The antibody covers a patch of a DUF2147 domain-containing protein from Bacteroidota, made of short strand segments, a glycine-containing loop and a small hydrophobic helical stretch, with lysines scattered among them.

Target: MKHLFFAVTILLVSANTFAQKFAPEQIIGVWKSEDYKIEFFKDGDSYAAKLLWSKDMFEADGKTSKKDDNNPDESLRDRPRQGITHITGLVYDDGEYLNGKLYSVQDGNTYGFKAELNEVDKLETRGYKGVPMLGKTVHWTRVP

Starting antibody Fv: VH: QVQLQESGAELVRPGASVKLSCKASGYTSPDEWHNWVKQRPGQGLEWIGNIDSEEGKTNYNQKFKDKATLTVDKSSNTAYIQLSSPTSEDSAVYYCTRDDYNTTYWGQGTTLTVSA VL: DIQLTQSPALMSASPGEKVTMTCSASSSTYFSYWYQQKPRSSPKPWIYLDDVLASGVPARFSGSGSGTSYSLTISSMEAEDAATYYCQQFKGPKLTFGGGTKLELK

Folding the sequences together gives this model.
């Protein structure tokens, strides 16, 4: 007498576990860290950011922005620090924003800059001069 | 503000091991990398390798992997390069460098002469 | 590893001439750095991040990068600009130098 075995073939569909990448435009908006508040915007084919606030931005009156007096370009030294475009040239490539430049009002230096969205409301950035490993990482949260 | 003081010129016989030093003075960051760069007379710059001052982690140019050994003494803020079995091809100026946040500092260079 | 090719290896220019030298990289994703070296002296940082002048570098110098091609330009040659210029790039923790361009005063 023949026993019929129904073999239930479980079809294992391999899920491709690609990390989800955010749309390039998701960096646009206002972001804050402990010491800074900045606004990213699209600038042609790249992304840039304005410096909205920093910990030491204001004169003793708490209202007047300090000047960009450490700038190597003498013609820019009288401009207020508030509102300058201090991040430029970020190009989106495969989930990262690369090859940017960060100008620091604190020391007048320009650094390499890159960024990555960890979540829609969490941004990681790194300023560096040589190798990115020797840079400083800053974590940002989106300002609604 | 930061200065790199390299050891003095060396004259050695072929095969005699040699160790060059580079002392950093002034304020330094614990996460800095010391690079070593070779320049033969009339020739260009060759990167030998670097070493992390805090953990002593090294990266080498493959050409120099069997020639050079990089070490660091964290307490004296001094980086070292040891050259094994020197030949006339090792006669060169050896620079140390250190990157800080704003610029790259170069030592004055150490001239090594390996005489026949 | 990155390969950097500088050209020309040797060039000369008279005072006032425009000078352009190039550095070609095997990869396009990294900033270039430039150093000036005079005889019996250590190299000096000259240009970083493709086009940012190091402190004290005269404004007649400029740098640029496009694709895998990087350049250093002197708008008007001065006698003090005679030197050897090296390009450099980082890949991870590793450095690569170009072969150098020797610039002589004519």
């Amino acid at each position: 007498m023949k026993h019929l075995f129904f073999a239930v073939t479980i079809l294992l569909v391999s899920a491709n576990t690609f990390a989800q990448k955010f749309a390039p435009e998701q960096i646009i908006g206002v972001w804050k860290s402990e010491d800074y508040k900045i606004e990213f915007f699209k600038d042609g084919d790249s992304y840039a950011a304005k410096l909205l606030w920093s910990k030491d931005m204001f004169e003793a009156d708490g209202k007047t922005s300090k000047k960009d007096d450490n700038n190597p370009d003498e013609s820019l030294r009288d401009r207020p620090r508030q509102g300058i475009t201090h991040i430029t040239g970020l190009v989106y490539d495969d989930g990262e924003y690369l090859n940017g430049k960060l100008y620091s009002v604190q020391d007048g230096n320009t650094y390499g800059f890159k960024a990555e969205l960890n979540e829609v409301d969490k941004l990681e950035t790194r300023g560096y001069k040589g190798v990115p490993m020797l840079g400083k990482t800053v974590h940002w949260t989106r300002v609604p | 503000q930061v200065q790199l003081q390299e050891s003095g010129a060396e004259l050695v016989r072929p095969g005699a091991s040699v160790k060059l030093s580079c002392k950093a003075s002034g304020y330094t960051s614990p996460d800095e990398w010391h690079n070593w760069v070779k320049q033969r007379p009339g020739q260009g710059l060759e990167w030998i390798g670097n070493i992390d001052s805090e953990e002593g982690k090294t990266n080498y140019n493959q050409k120099f992997k069997d020639k050079a050994t990089l070490t660091v003494d964290k307490s004296s803020n001094t980086a070292y390069i040891q050259l094994s079995s020197p030949t006339s091809e090792d006669s060169a100026v050896y620079y140390c460098t250190r990157d800080d946040y704003n610029t790259t500092y170069w030592g004055q260079g150490t001239t090594l002469t390996v005489s026949a | 590893d990155i390969q950097l090719t500088q050209s020309p290896a040797l060039m000369s220019a008279s005072p006032g001439e425009k000078v352009t030298m190039t550095c070609s990289a095997s990869s396009s994703t990294y900033f270039s750095y430039w150093y000036q070296q005079k005889p019996r002296s250590s190299p000096k940082p000259w240009i970083y991040l493709d086009d940012v002048l190091a402190s004290g570098v005269p404004a007649r110098f400029s740098g640029s990068g496009s694709g895998t091609s990087y350049s250093l330009t002197i708008s008007s040659m001065e006698a003090e600009d005679a030197a050897t210029y090296y390009c450099q790039q980082f890949k991870g923790p590793k450095l690569t130098f170009g072969g150098g361009t020797k610039l002589e005063l004519k």

All structures and outcomes here come from a structural model, so they are plausible predictions that no experiment has checked. Binder residues carry HC (heavy chain) or LC (light chain), and unprefixed residues belong to the target. Numbering runs sequentially along each chain rather than following an antibody scheme.

At the start, LC F31 lies against N99, K101 and Y128, while LC L49 covers T110 to G112 and LC D51 pairs with K101. LC Y33, LC Y48 and HC N102 surround K129. HC Y101 rests on Y111 and K136, and HC W33, LC F90 and LC P93 meet the stretch from G130 to L134. Each mutant is built on and compared with the reference, the best design up to that point.

The first mutant combines HC D99E and LC Y30G, and the predicted effect is positive. In CDR-H3, HC D99 has no stable contact, whereas the glutamate packs against G130 and L134 and hydrogen-bonds to the V131 backbone. Its extra methylene probably supplies the reach. LC Y30 was not engaged either, and the glycine only grazes N99. The glutamate is the more visible explanation, though the two are not tested separately. Both enter the reference.

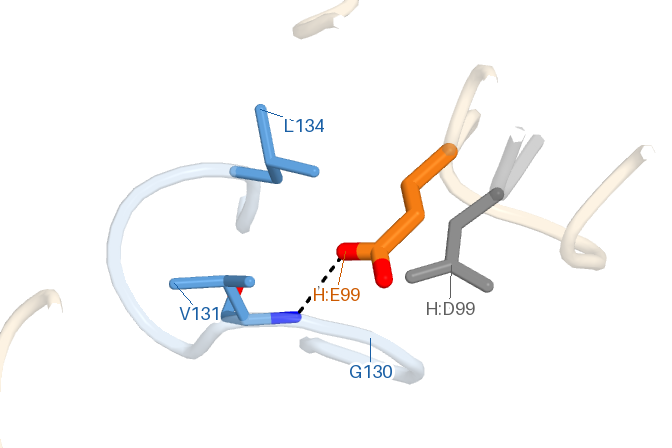
HC D99E near G130, V131 and L134, with the old side chain in gray, the new one in orange and target residues in blue. These views use one predicted model apiece and draw its polar contacts as dashes; a bond that most other predictions lack is treated as absent in the text.

LC Y33F with LC G92A gives a predicted loss. The CDR-L1 tyrosine hydrogen-bonds to the K129 backbone, but phenylalanine lacks the hydroxyl and only brushes K129 and G130. LC A92 gives up the glycine's faint contact with V131, and LC F90 shifts from G130 toward M133. The missing hydrogen bond is a likely cause, and the reference stands.

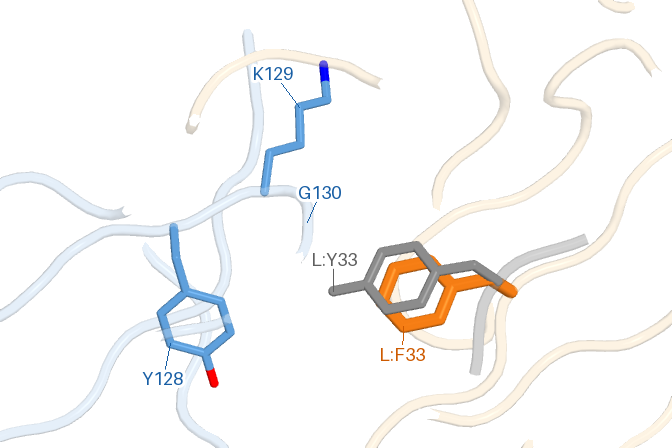
LC Y33F beside Y128, K129 and G130.

With HC Y101F, LC F31G and LC P93F, the modelled interaction gets much weaker. The model cannot place the antibody reliably, so there are no new contacts to read. The mutations strip the hydroxyl from the ring on Y111 and K136, remove the ring on N99, K101 and Y128, and add bulk beside M133. Any of these could be responsible, and none is kept.

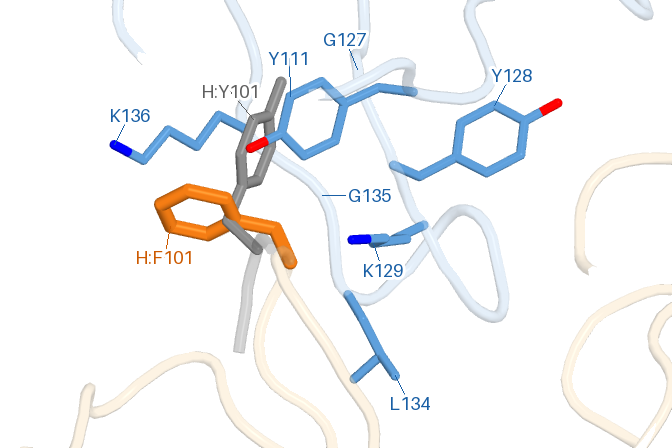
HC Y101F with Y111, G127 to K129 and L134 to K136.

HC W33L plus LC T29K brings a predicted gain. In CDR-H1, leucine packs on M133 and L134 just as the reference's tryptophan does, so this hydrophobic spot does not seem to need a large ring. LC T29 had no lasting contact, while LC K29 forms a backbone hydrogen bond with N99. Either change may help, and both are carried forward.

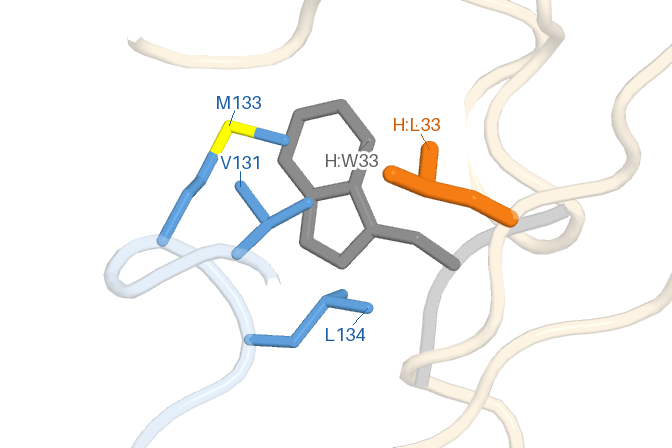
HC W33L next to V131, M133 and L134.

For HC L33Y, LC G30D and LC Y48R together, the predicted effect is negative. HC Y33 keeps L134 but loses M133, and LC D30 stays marginal to N99. At framework position LC 48, arginine trades packing on K129 for a hydrogen bond to the T110 backbone. CDR-H3 contacts also change: HC Y101 leaves K136, and HC N102 swaps its bonds to Y111 and K129 for one to N109. A new salt bridge from HC E32 to K129 apparently does not compensate, and the reference is unchanged.

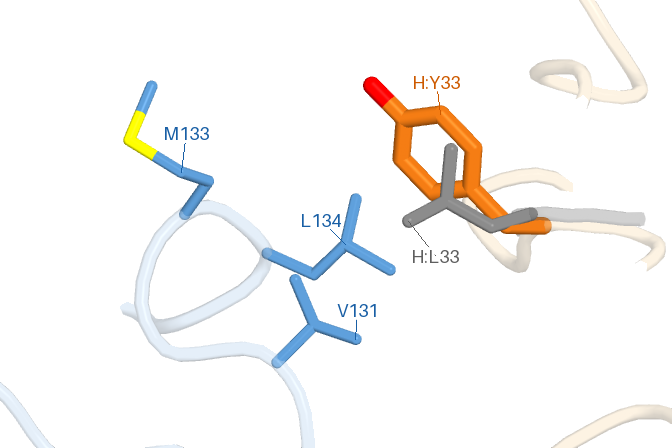
HC L33Y alongside V131, M133 and L134.

Pairing LC G30F with LC F31D produces a large predicted loss, and no trustworthy binding pose emerges. Aspartate might seem a good partner for K101, but it cannot reproduce the broad face that phenylalanine lays against N99, K101 and Y128. The new ring at LC 30 could also disturb the loop. The pair is dropped.

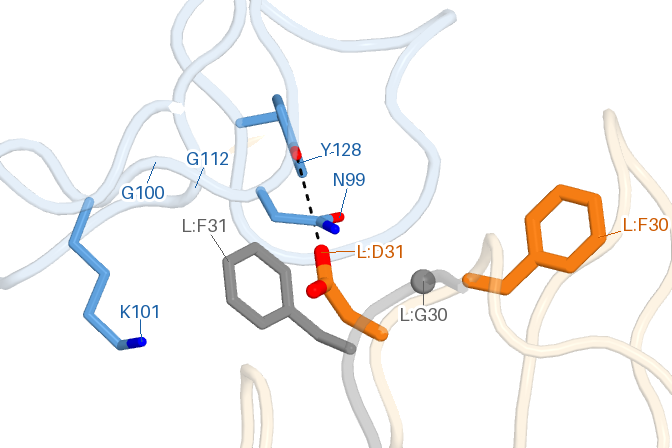
LC F31D and LC G30F near N99 to K101, G112 and Y128.

HC Y101W, LC Y48S and LC G92N have a strongly negative predicted effect. The tryptophan still packs on Y111 and K136 and adds a backbone-to-backbone hydrogen bond with K129, and LC N92 now lies against V131 and P132. However, the small LC S48 no longer contacts K129, and HC N102 loses its bond to Y111. Uncovering K129 may matter, but the contacts do not readily explain so large a drop. The reference stays.

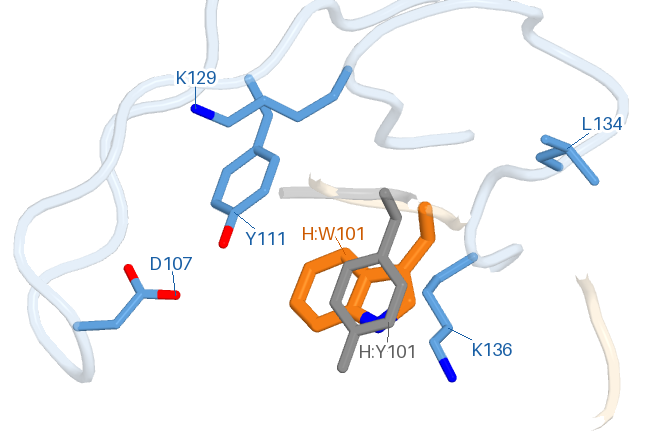
HC Y101W among D107, Y111, K129, L134 and K136.

The modelled interaction gets stronger with HC N102D, LC A54E and LC K94L. HC D102 keeps the backbone hydrogen bond to K129 but gives up the bond to Y111. In CDR-L2, the previously unengaged LC 54 now forms a salt bridge with K129. LC 94 has no stable contact before or after, and HC E99 gains packing on L134. Negative charge around the lysine is a plausible source of the gain, although no mutation is isolated. All three join the reference.

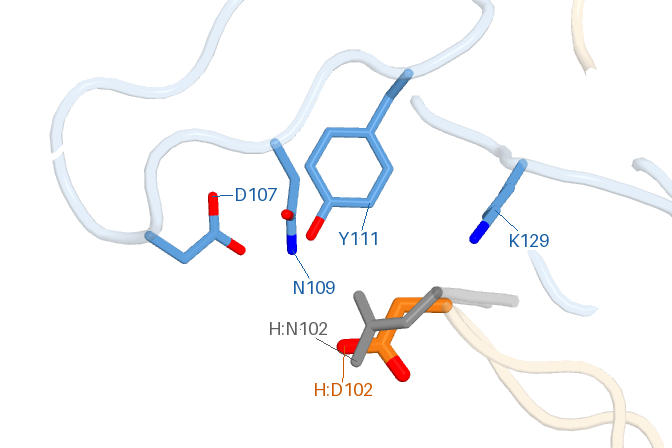
HC N102D with D107, N109, Y111 and K129.

LC G30Y, LC F31Y and LC L49N lead to a large predicted loss, leaving the antibody's placement uncertain. LC L49 had covered T110, Y111 and G112 while making a backbone hydrogen bond with K101, and polar asparagine is probably a poor substitute on that strand. The added hydroxyl at LC 31 or the bulk at LC 30 could contribute too. None is retained.

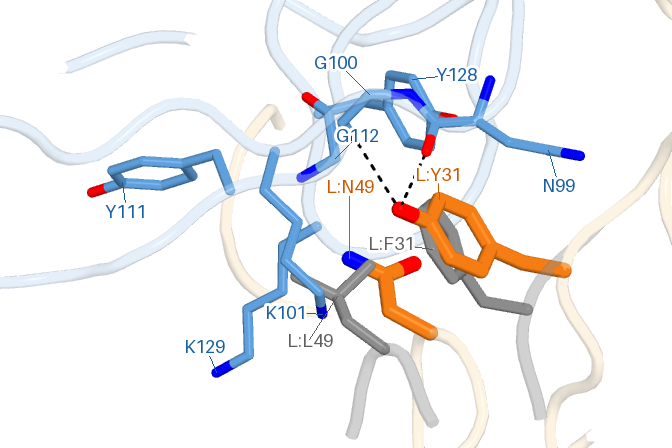
LC F31Y and LC L49N around N99 to K101, Y111, G112, Y128 and K129.

HC Y101K with LC Y48F weakens the modelled interaction. The HC tyrosine lay across Y111, G135 and K136, whereas lysine merely skims Y111 and K129 and brings positive charge to a lysine-bearing surface. LC F48 still packs on K129, and LC K29 gains a salt bridge to D93. The lost ring at HC 101 therefore looks the likelier cause. The reference holds.

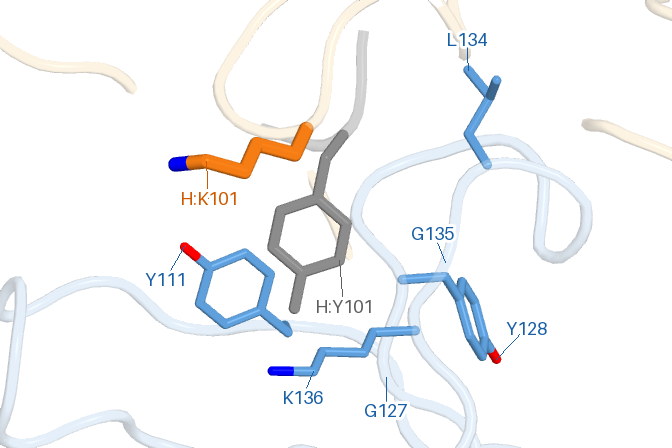
HC Y101K beside Y111, G127, Y128 and L134 to K136.

Combining HC E99Q and LC F31I makes the modelled interaction far weaker. Glutamine loses the hydrogen bond to the V131 backbone and only grazes G130 and L134, suggesting that the carboxylate matters as well as the length. Isoleucine keeps N99 but not K101 or Y128, so hydrophobicity alone may not suffice there. LC Y33 and LC L49 also lose some packing, while LC Y48 bonds to the T110 backbone and LC V52 meets K101. Neither mutation is adopted.

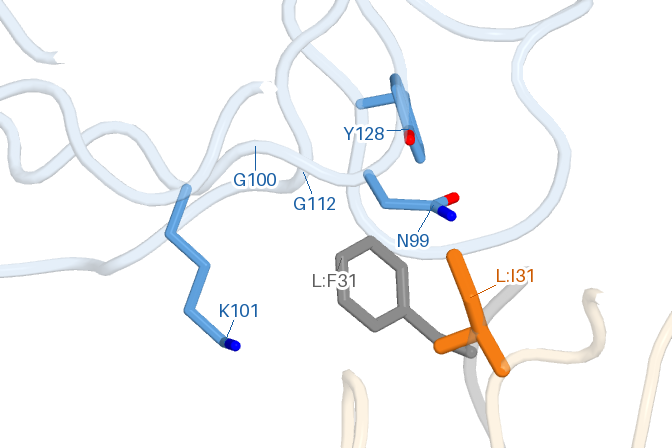
LC F31I near N99 to K101, G112 and Y128.

The predicted effect of LC Y48L, LC D51W and LC G92S is strongly negative, and the model finds no dependable pose. Tryptophan cannot make the aspartate's salt bridge with K101 and needs much more room. Leucine replaces the ring against K129, and serine alters a glycine at the edge of V131. Their shares cannot be separated, and the reference remains.

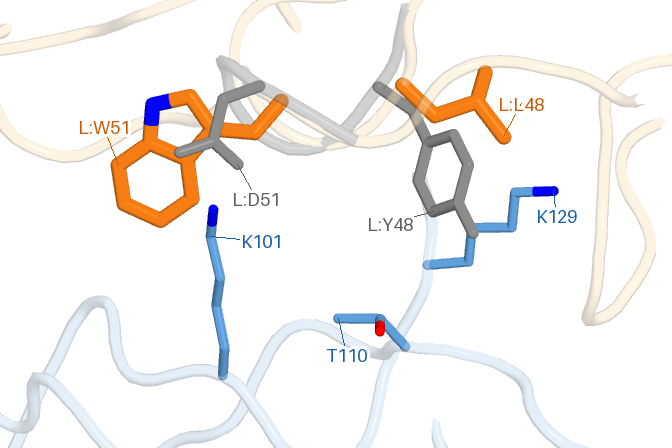
LC D51W and LC Y48L laid onto the reference pose, with K101, T110 and K129.

A predicted loss follows from LC Y33L and LC F90L. LC L33 loses both the hydrogen bond to the K129 backbone and the packing on K129 and G130, while LC L90 in CDR-L3 still covers G130 and V131. New links from LC K29 to D93 and from LC Y48 to the T110 backbone do not offset this. As with LC Y33F, the result points to the tyrosine, and the mutant is set aside.

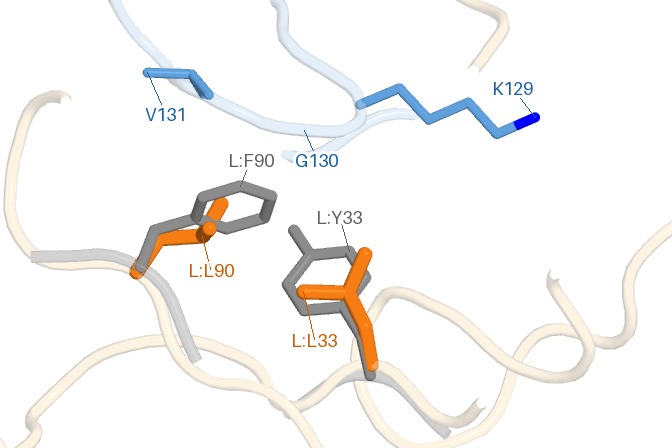
LC F90L and LC Y33L against K129, G130 and V131.

HC D100N with LC K29S leaves the modelled interaction essentially unchanged. Both aspartate and asparagine at HC 100 sit at the fringe of L134, and serine loses what is by now only a slight contact between LC K29 and N99. Both positions appear peripheral, and the reference is kept.

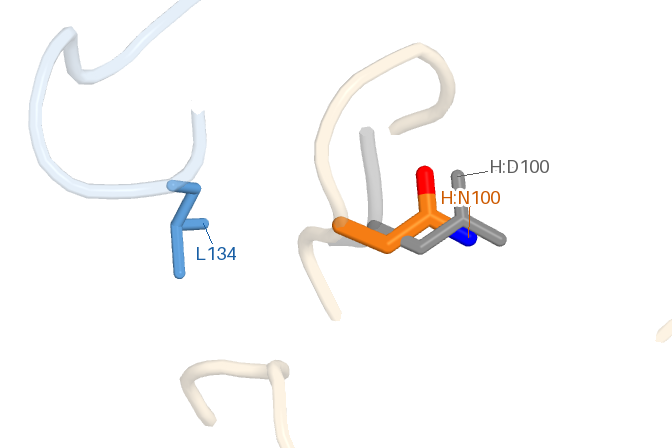
HC D100N next to L134.

The best design overall carries HC W33L, D99E and N102D with LC T29K, Y30G, A54E and K94L. It shows a large predicted gain over the start, and its interface is modelled with confidence.

Final design: VH: QVQLQESGAELVRPGASVKLSCKASGYTSPDELHNWVKQRPGQGLEWIGNIDSEEGKTNYNQKFKDKATLTVDKSSNTAYIQLSSPTSEDSAVYYCTREDYDTTYWGQGTTLTVSA VL: DIQLTQSPALMSASPGEKVTMTCSASSSKGFSYWYQQKPRSSPKPWIYLDDVLESGVPARFSGSGSGTSYSLTISSMEAEDAATYYCQQFKGPLLTFGGGTKLELK

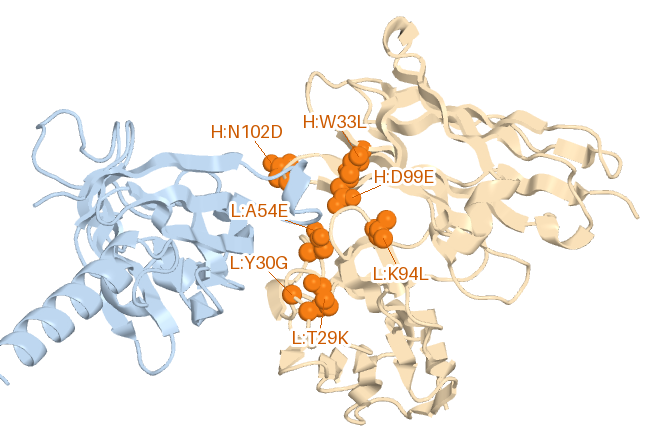
The whole final complex, with the target in pale blue, the binder in pale orange and side chains that differ from the start as orange spheres.

Because mutations always come in groups, the preferences of single positions are inferences. Around K129, the predictions favor a tyrosine at LC 33 to bond with the backbone, a tyrosine at LC 48 for packing, and acidic residues at LC 54 and HC 102. Near K101, they favor phenylalanine at LC 31, leucine at LC 49 and aspartate at LC 51. The stretch from G130 to L134 suits a glutamate at HC 99 that reaches the V131 backbone, flanked by hydrophobic HC L33 and LC F90, while tyrosine at HC 101 covers Y111 and K136.

The changes to avoid, according to the predictions, are replacing LC F31, removing the LC Y33 hydroxyl, neutralizing HC E99 or LC D51, and putting positive charge at HC 101 or LC 48. Bulky rings at LC 30 also appear only in designs predicted to be weaker than the final one.